Mutational analysis of a nanobody designed against a sigma-70 family RNA polymerase sigma factor

Target, a sigma-70 family RNA polymerase sigma factor (possibly a single domain): MDKVDYYFQHYQDAKRDLTIAKKLIENYKPISEDAFLYSLATRQTNEERVKTSKTNVRTENMALSFHDKFLAEEKEYQESLFEKYCHLKTDLDFFELAVSSVDEIMRDVVVDLVLAGLTWDELLPKHNVSRMTVSRYRQKALKQVKEYYRFVGKTLSING

Starting nanobody, numbered sequentially along the chain: QVQLVESGGGLVQPGGSLRLSCAASGFTISDYMIGWFRQDPGKEREFVAALWAFFDLTAYADSVKGRFTISRDNAKNTLYLQMNNPKPEDTAVYYCARSNKRFFLKSESDAEYWGQGTQVTVSS

A model of the two together, with the target as the first chain:
Amino acid sequence: MDKVDYYFQHYQDAKRDLTIAKKLIENYKPISEDAFLYSLATRQTNEERVKTSKTNVRTENMALSFHDKFLAEEKEYQESLFEKYCHLKTDLDFFELAVSSVDEIMRDVVVDLVLAGLTWDELLPKHNVSRMTVSRYRQKALKQVKEYYRFVGKTLSING
Amino acid sequence: QVQLVESGGGLVQPGGSLRLSCAASGFTISDYMIGWFRQDPGKEREFVAALWAFFDLTAYADSVKGRFTISRDNAKNTLYLQMNNPKPEDTAVYYCARSNKRFFLKSESDAEYWGQGTQVTVSS
């Protein structure tokens, strides 16, 4: 599905995803090493089970190895989440600009339909328009937004 | 050349306020994740707050949330930390820091460039 076609239908879903990702990034707290090690210590079997120094060293080494791998995977996840957030924010900011640039006569209807996510039943009385007019405005706006992506993408080396 | 110069430190009474500044040169602050760390003697630098204005991202350490506010002035290419209701525990050297990586700046190892630091002392 073309990106413009996708956002014309799913902008609200994409905006919700952006909001969730923002919260996950901003509220992330690195796991404390002390809290992790304490958790392992409280789950450790009693001294009777691990009396040999060889057994204790092996168990401790496996716990430390798991901790290091966990921290590395958590950091990769945060980097991936951050990159996805920045990409999505850039995409949605540009899409919002493109939608707001359609012909003035249909702009308020199209912004409510596409960005605000109003249903057609909500749009008809609010704007005093028919379903036929909303359908026509949607088709014309979609074409204009695609032209905006092609024009700006070619002129400014921005991929729409 | 990237440079970060902190200023505005000093003595402040508990419950008062203080504003730190970090003048940046060699880059545009809105294009990078930039923030504040602080350090007690003999300890690692601890995260205080960071922002990346272009992407509208802001984060605070739990210990300062609701009391400190990070902000910037793009025209002056300057980062600020407004410290309201400071506590004796906030006494530290405060450092401005910038990441070269695209992930969030929340640990000392995430920072590539540092300022020289400015002392903040909250009287007890």

All structures and binding outcomes described here are computed predictions, and none has been measured.

The first variant, Phe103 to Ile with Phe104 to His in the nanobody's CDR3, is predicted to weaken binding greatly. In the starting design, Phe103 lies against target Lys75 and Glu79, and Phe104 against target Ile25. The variant cannot be placed reliably, perhaps because it offers less nonpolar surface. The starting design remains the parent.

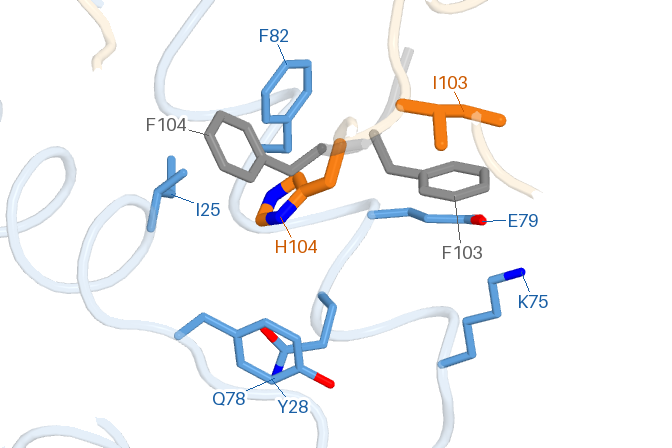
Phe103 to Ile and Phe104 to His near target Ile25, Lys75 and Glu79, with old side chains gray, new ones orange and target residues blue. Dashes in these pictures mark polar contacts in a single prediction; only those that persist from model to model count as bonds in the text.

Combining Tyr32 to His in CDR1 with Asn100 to Asp and Lys106 to Arg in CDR3 is expected to help. Positions 32 and 100 make no persistent target contact before or after. Arg106, like the lysine, hydrogen bonds to the backbone of target Glu26 and Tyr28. Its branched guanidinium group may bridge backbone carbonyls more readily, although its contribution is not isolated. This variant becomes the parent.

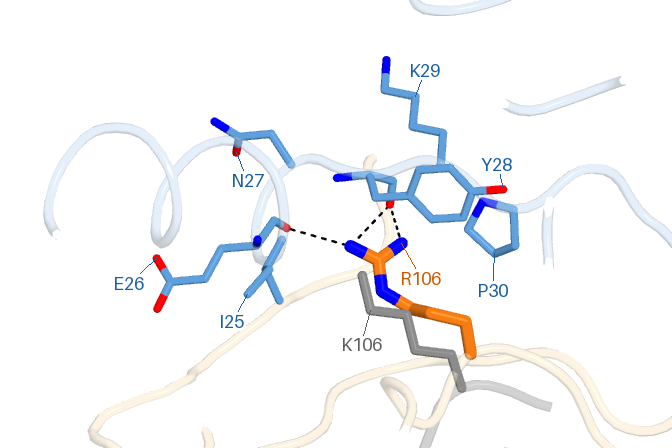
Lys106 to Arg beside target Ile25, Glu26 and Tyr28.

Phe55 to Leu in CDR2 with Arg102 to Lys in CDR3 is predicted to destabilize the complex severely. Phe55 rests on target Cys86 and forms a backbone hydrogen bond to target Tyr85, while Arg102 only grazes target Glu79, Phe82 and Glu83. No dependable binding mode remains, so preserving hydrophobicity and charge at these positions appears insufficient.

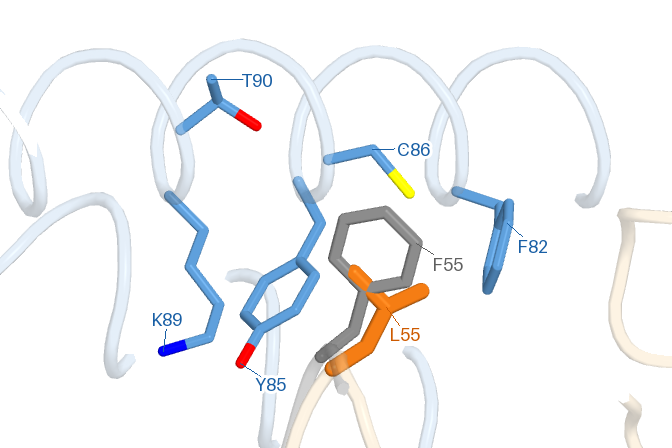
Phe55 to Leu beside target Tyr85 and Cys86.

A variant carrying Met33 to His in CDR1 and Arg106 to Lys is expected to be a much weaker binder. The parent's Met33 touches target Phe82 and its Arg106 bonds to the target backbone, but the new contacts are uncertain. Because the starting design accommodates Lys106, replacing flexible, nonpolar methionine with a polar ring may be the larger cost.

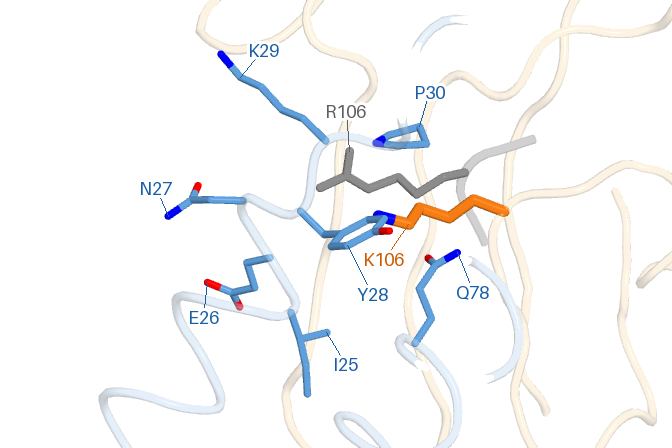
Arg106 to Lys near target Glu26 and Tyr28.

Phe55 to Trp together with Phe103 to Trp is predicted to strengthen binding. Trp55 keeps the interactions with target Tyr85 and Cys86 and also reaches Lys89. Trp103 stays against target Lys75 and Gln78 but leaves Glu79, which now forms a salt bridge with binder Arg102. The larger rings and this ion pair plausibly outweigh a new approach of like charges, binder Lys65 and target Lys29. Both tryptophans are carried forward into the new parent.

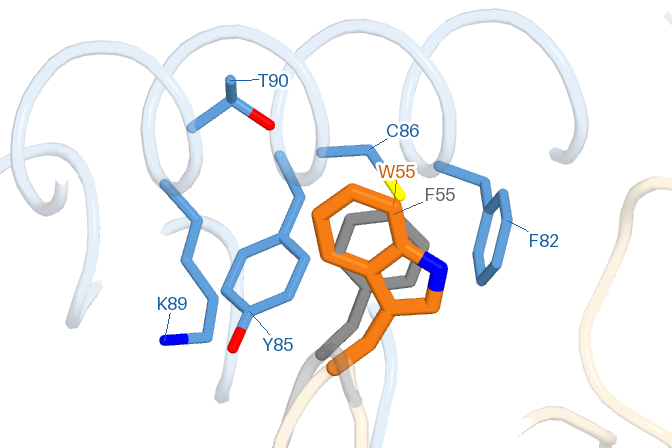
Phe55 to Trp beside target Tyr85, Cys86 and Lys89.

In CDR2, Asp56 to Thr with Leu57 to Ile is expected to hurt substantially. Asp56 contacts target Lys22 through packing and a backbone hydrogen bond, and Leu57 nestles among target Ile25, Glu26, Phe82 and Tyr85. The variant has no well-defined placement. Losing the negative charge near the lysine, or introducing two beta-branched side chains, could spoil the loop's fit.

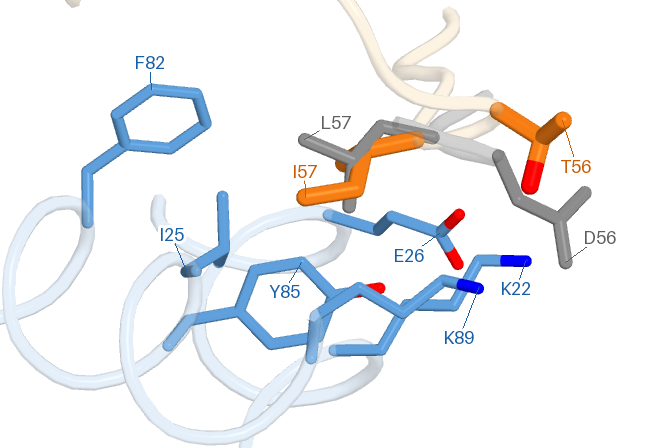
Asp56 to Thr and Leu57 to Ile near target Lys22, Ile25 and Phe82.

Trp52 to Phe, Phe54 to Leu and Asp56 to Asn, all in CDR2, are together predicted to weaken binding sharply. In the parent, Trp52 meets target Phe82, Phe54 brushes target Lys89, and Asp56 adjoins target Lys22. The new interface cannot be modelled with confidence, possibly because aromatic surface and a complementary charge are removed at once.

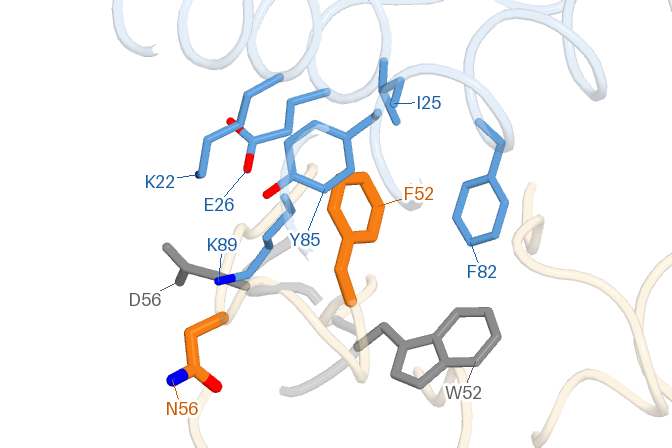
Trp52 to Phe and Asp56 to Asn, overlaid on the parent's pose near target Lys22 and Phe82.

With Phe104 to Ser and Arg106 to Thr, the nanobody is expected to be a weaker binder. Ser104 loses the contact with target Ile25, and Thr106 touches target Pro30 in place of the arginine's hydrogen bonds to the backbone of Ile25, Glu26 and Tyr28. Binder Trp103 leaves target Lys75 to contact Ile25 and bond to its backbone, while binder Trp55 trades target Lys89 for Phe82. These adjustments seem to compensate only partly for the shorter side chains.

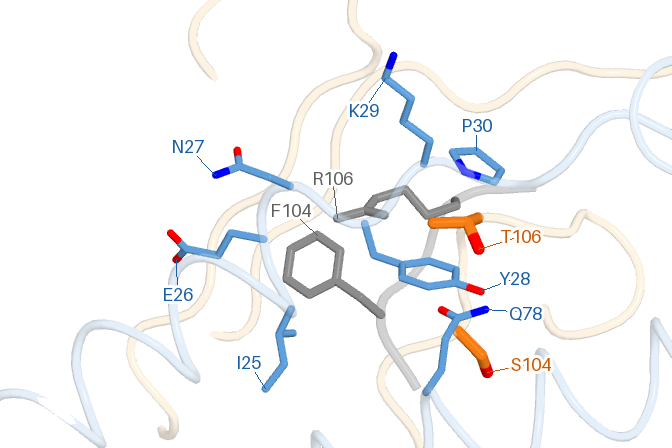
Phe104 to Ser and Arg106 to Thr near target Ile25, Tyr28 and Pro30.

Trp55 to Tyr with Leu57 to Asp is predicted to destabilize the complex greatly. The parent's residues cover target Cys86 and Lys89 and the patch around Ile25 and Phe82, whereas the variant finds no reliable position. Burying a carboxylate in that largely nonpolar patch, beside target Glu26, is a likely penalty, so tyrosine cannot be judged separately.

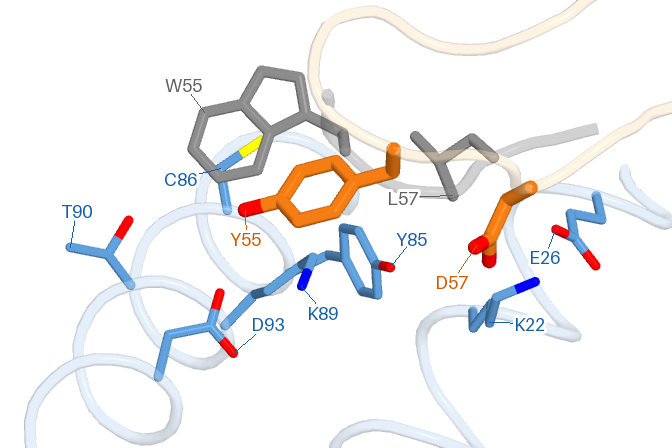
Trp55 to Tyr and Leu57 to Asp, overlaid on the parent's pose near target Glu26, Tyr85 and Lys89.

Pairing Asp56 to Thr with Leu57 to Ser is expected to hurt considerably. The resulting contacts are unresolved, but serine is probably too small and polar to replace leucine against target Ile25, Phe82 and Tyr85. Threonine again removes the charge beside target Lys22 and may share responsibility.

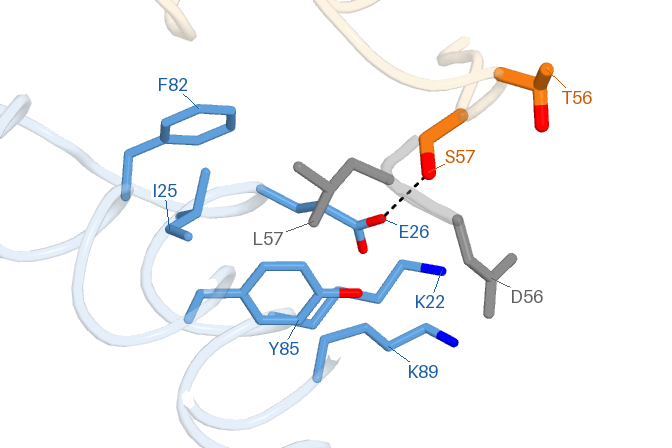
Asp56 to Thr and Leu57 to Ser near target Lys22, Phe82 and Tyr85.

The combination of Trp55 to Arg, Leu57 to Trp and Ala59 to Lys is predicted to weaken binding severely. No trustworthy arrangement emerges. Arginine would bring positive charge toward target Lys89, tryptophan may overfill the leucine site, and lysine, despite its complementary charge, may not fit where Ala59 meets target Glu26.

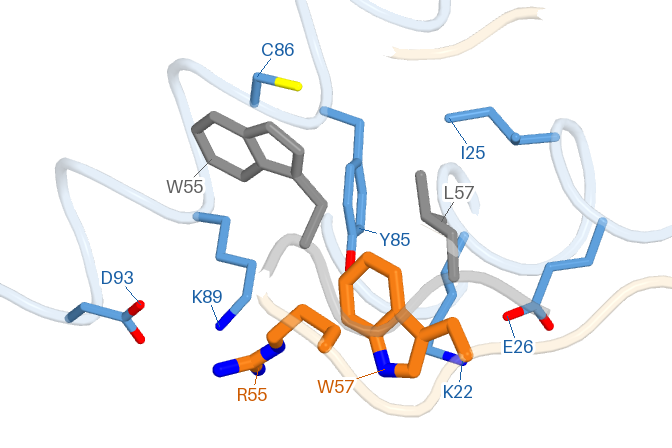
Trp55 to Arg and Leu57 to Trp, overlaid on the parent's pose near target Glu26, Tyr85 and Lys89.

Trp55 to Leu with Arg106 to Lys is expected to give a far weaker binder. Its orientation on the target is uncertain. Leucine may fail to span target Cys86 and Lys89 as the indole does, and lysine has fewer hydrogen-bond donors for the target backbone around Glu26.

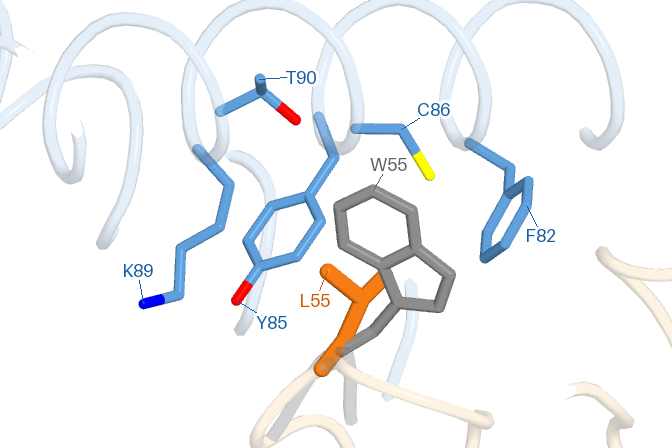
Trp55 to Leu beside target Cys86 and Lys89.

Asp56 to Val, Thr58 to Arg and Arg106 to Ile are jointly predicted to destabilize the complex markedly. All three original residues form hydrogen bonds, Thr58 through its backbone to target Glu26. The variant cannot be positioned convincingly. Isoleucine's side chain cannot bond to the target backbone, valine offers target Lys22 no charge, and arginine may crowd CDR2.

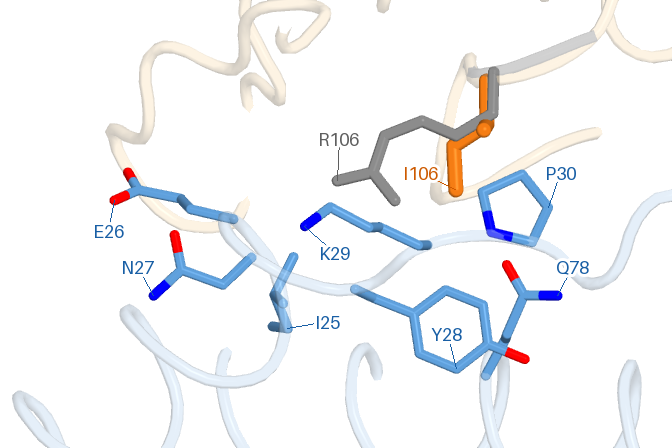
Arg106 to Ile, overlaid on the parent's pose near target Ile25, Glu26 and Tyr28.

Changing Trp103 to Leu and Arg106 to Gln is expected to hurt greatly. Leu103 retains target Gln78 but loses Lys75, and Gln106 merely skims target Tyr28, without the backbone hydrogen bonds. Binder Ala59 separates from target Glu26, and the salt bridge from binder Arg102 to target Glu79 disappears. Binder Trp55 gains target Phe82 and the like-charged lysines move apart, but apparently neither offsets the looser CDR3.

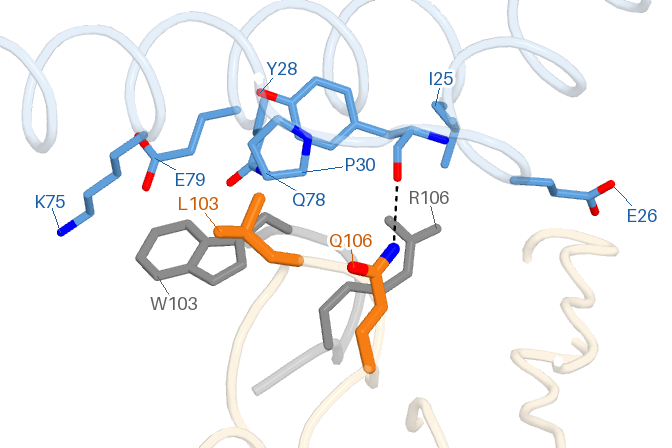
Trp103 to Leu and Arg106 to Gln near target Tyr28, Lys75 and Gln78.

Asp31 to Asn in CDR1 with Trp52 to Asp is predicted to weaken binding drastically. The model settles on no credible interface. Since Asp31 has no lasting target contact in the parent, the likelier cause is exchanging the indole against target Phe82 for a small, charged group.

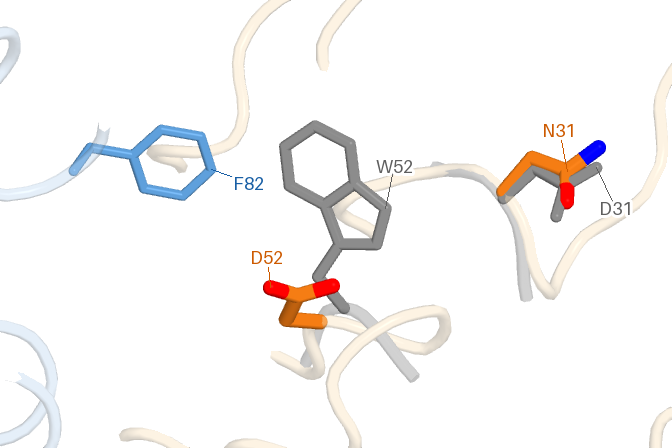
Asp31 to Asn and Trp52 to Asp, overlaid on the parent's pose with target Phe82.

The variant with Trp52 to Tyr, Asp56 to Glu and Leu57 to Arg is expected to be a much weaker binder. Its contacts cannot be assigned reliably. Long, charged arginine seems poorly suited to the site between target Ile25 and Phe82, although the smaller ring at position 52 and the longer acid near target Lys22 may also contribute.

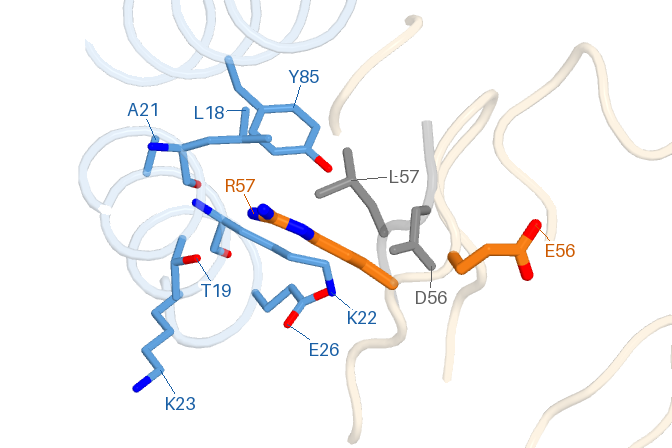
Asp56 to Glu and Leu57 to Arg, overlaid on the parent's pose near target Lys22, Glu26 and Tyr85.

Together, Trp52 to Asp, Trp55 to Leu and Trp103 to Tyr are predicted to destabilize the complex severely. The nanobody shifts, and none of the new residues holds a consistent target contact. This suggests that the tryptophans collectively anchor it along the target's helical stretch from Lys75 to Lys89.

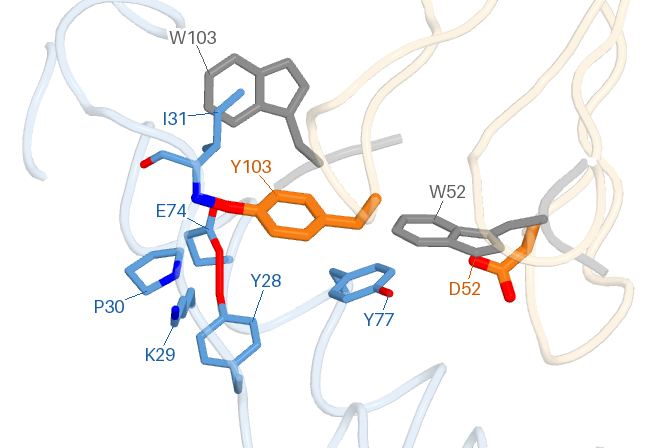
Trp52 to Asp and Trp103 to Tyr, with the parent overlaid on the variant's pose near target Tyr28, Pro30 and Tyr77.

Phe54 to Tyr with Leu57 to Phe is expected to hurt substantially. Phe54 has only a glancing contact with target Lys89, whereas Leu57 sits among target Ile25, Glu26, Phe82 and Tyr85. No secure placement is found, perhaps because a rigid ring fits the leucine site poorly, though the added hydroxyl at position 54 could also matter.

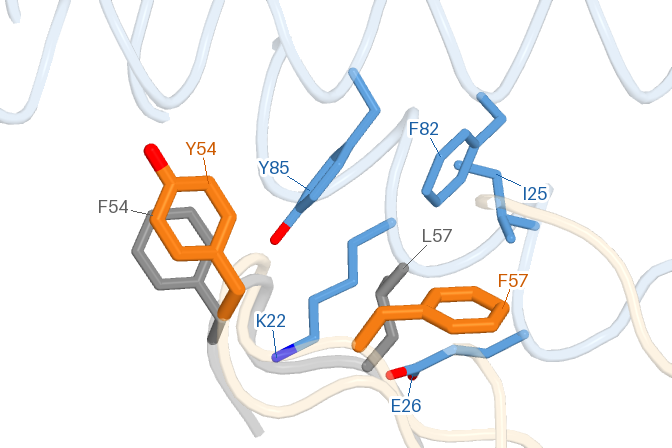
Phe54 to Tyr and Leu57 to Phe with target Ile25, Phe82 and Tyr85.

The best design carries Tyr32 to His, Phe55 to Trp, Asn100 to Asp, Phe103 to Trp and Lys106 to Arg. It is expected to be a much stronger binder than the starting nanobody, and its interface is modelled with moderate confidence.

Final sequence: QVQLVESGGGLVQPGGSLRLSCAASGFTISDHMIGWFRQDPGKEREFVAALWAFWDLTAYADSVKGRFTISRDNAKNTLYLQMNNPKPEDTAVYYCARSDKRWFLRSESDAEYWGQGTQVTVSS

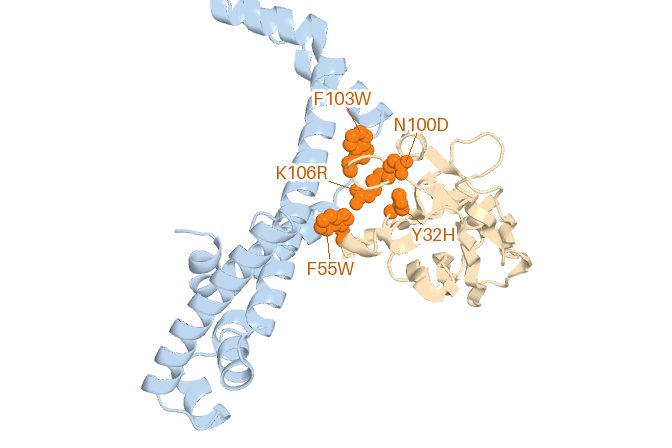
The final complex, with the target pale blue, the nanobody pale orange and side chains that differ from the start as orange spheres.

Against this target, the predictions favor large aromatic side chains along the helical surface: binder Trp52, accompanied by Met33, on target Phe82, binder Trp55 on target Cys86 and Lys89, and binder Trp103 on target Lys75 and Gln78. They also favor keeping binder Leu57 in the central nonpolar patch and Phe104 against target Ile25. The preferred polar residues are binder Asp56 beside target Lys22, binder Arg102 paired with target Glu79, and binder Arg106 bonded to the target backbone at Ile25, Glu26 and Tyr28. Framework Asp62 adds a salt bridge to target Lys29 but is never varied.

Because every variant combines mutations, these individual preferences are inferences. The predictions disfavor shrinking the aromatic anchors, placing charge on nonpolar contacts, shortening Arg106, and altering Asp56 or Leu57, where even variants with conservative replacements are expected to bind far more weakly.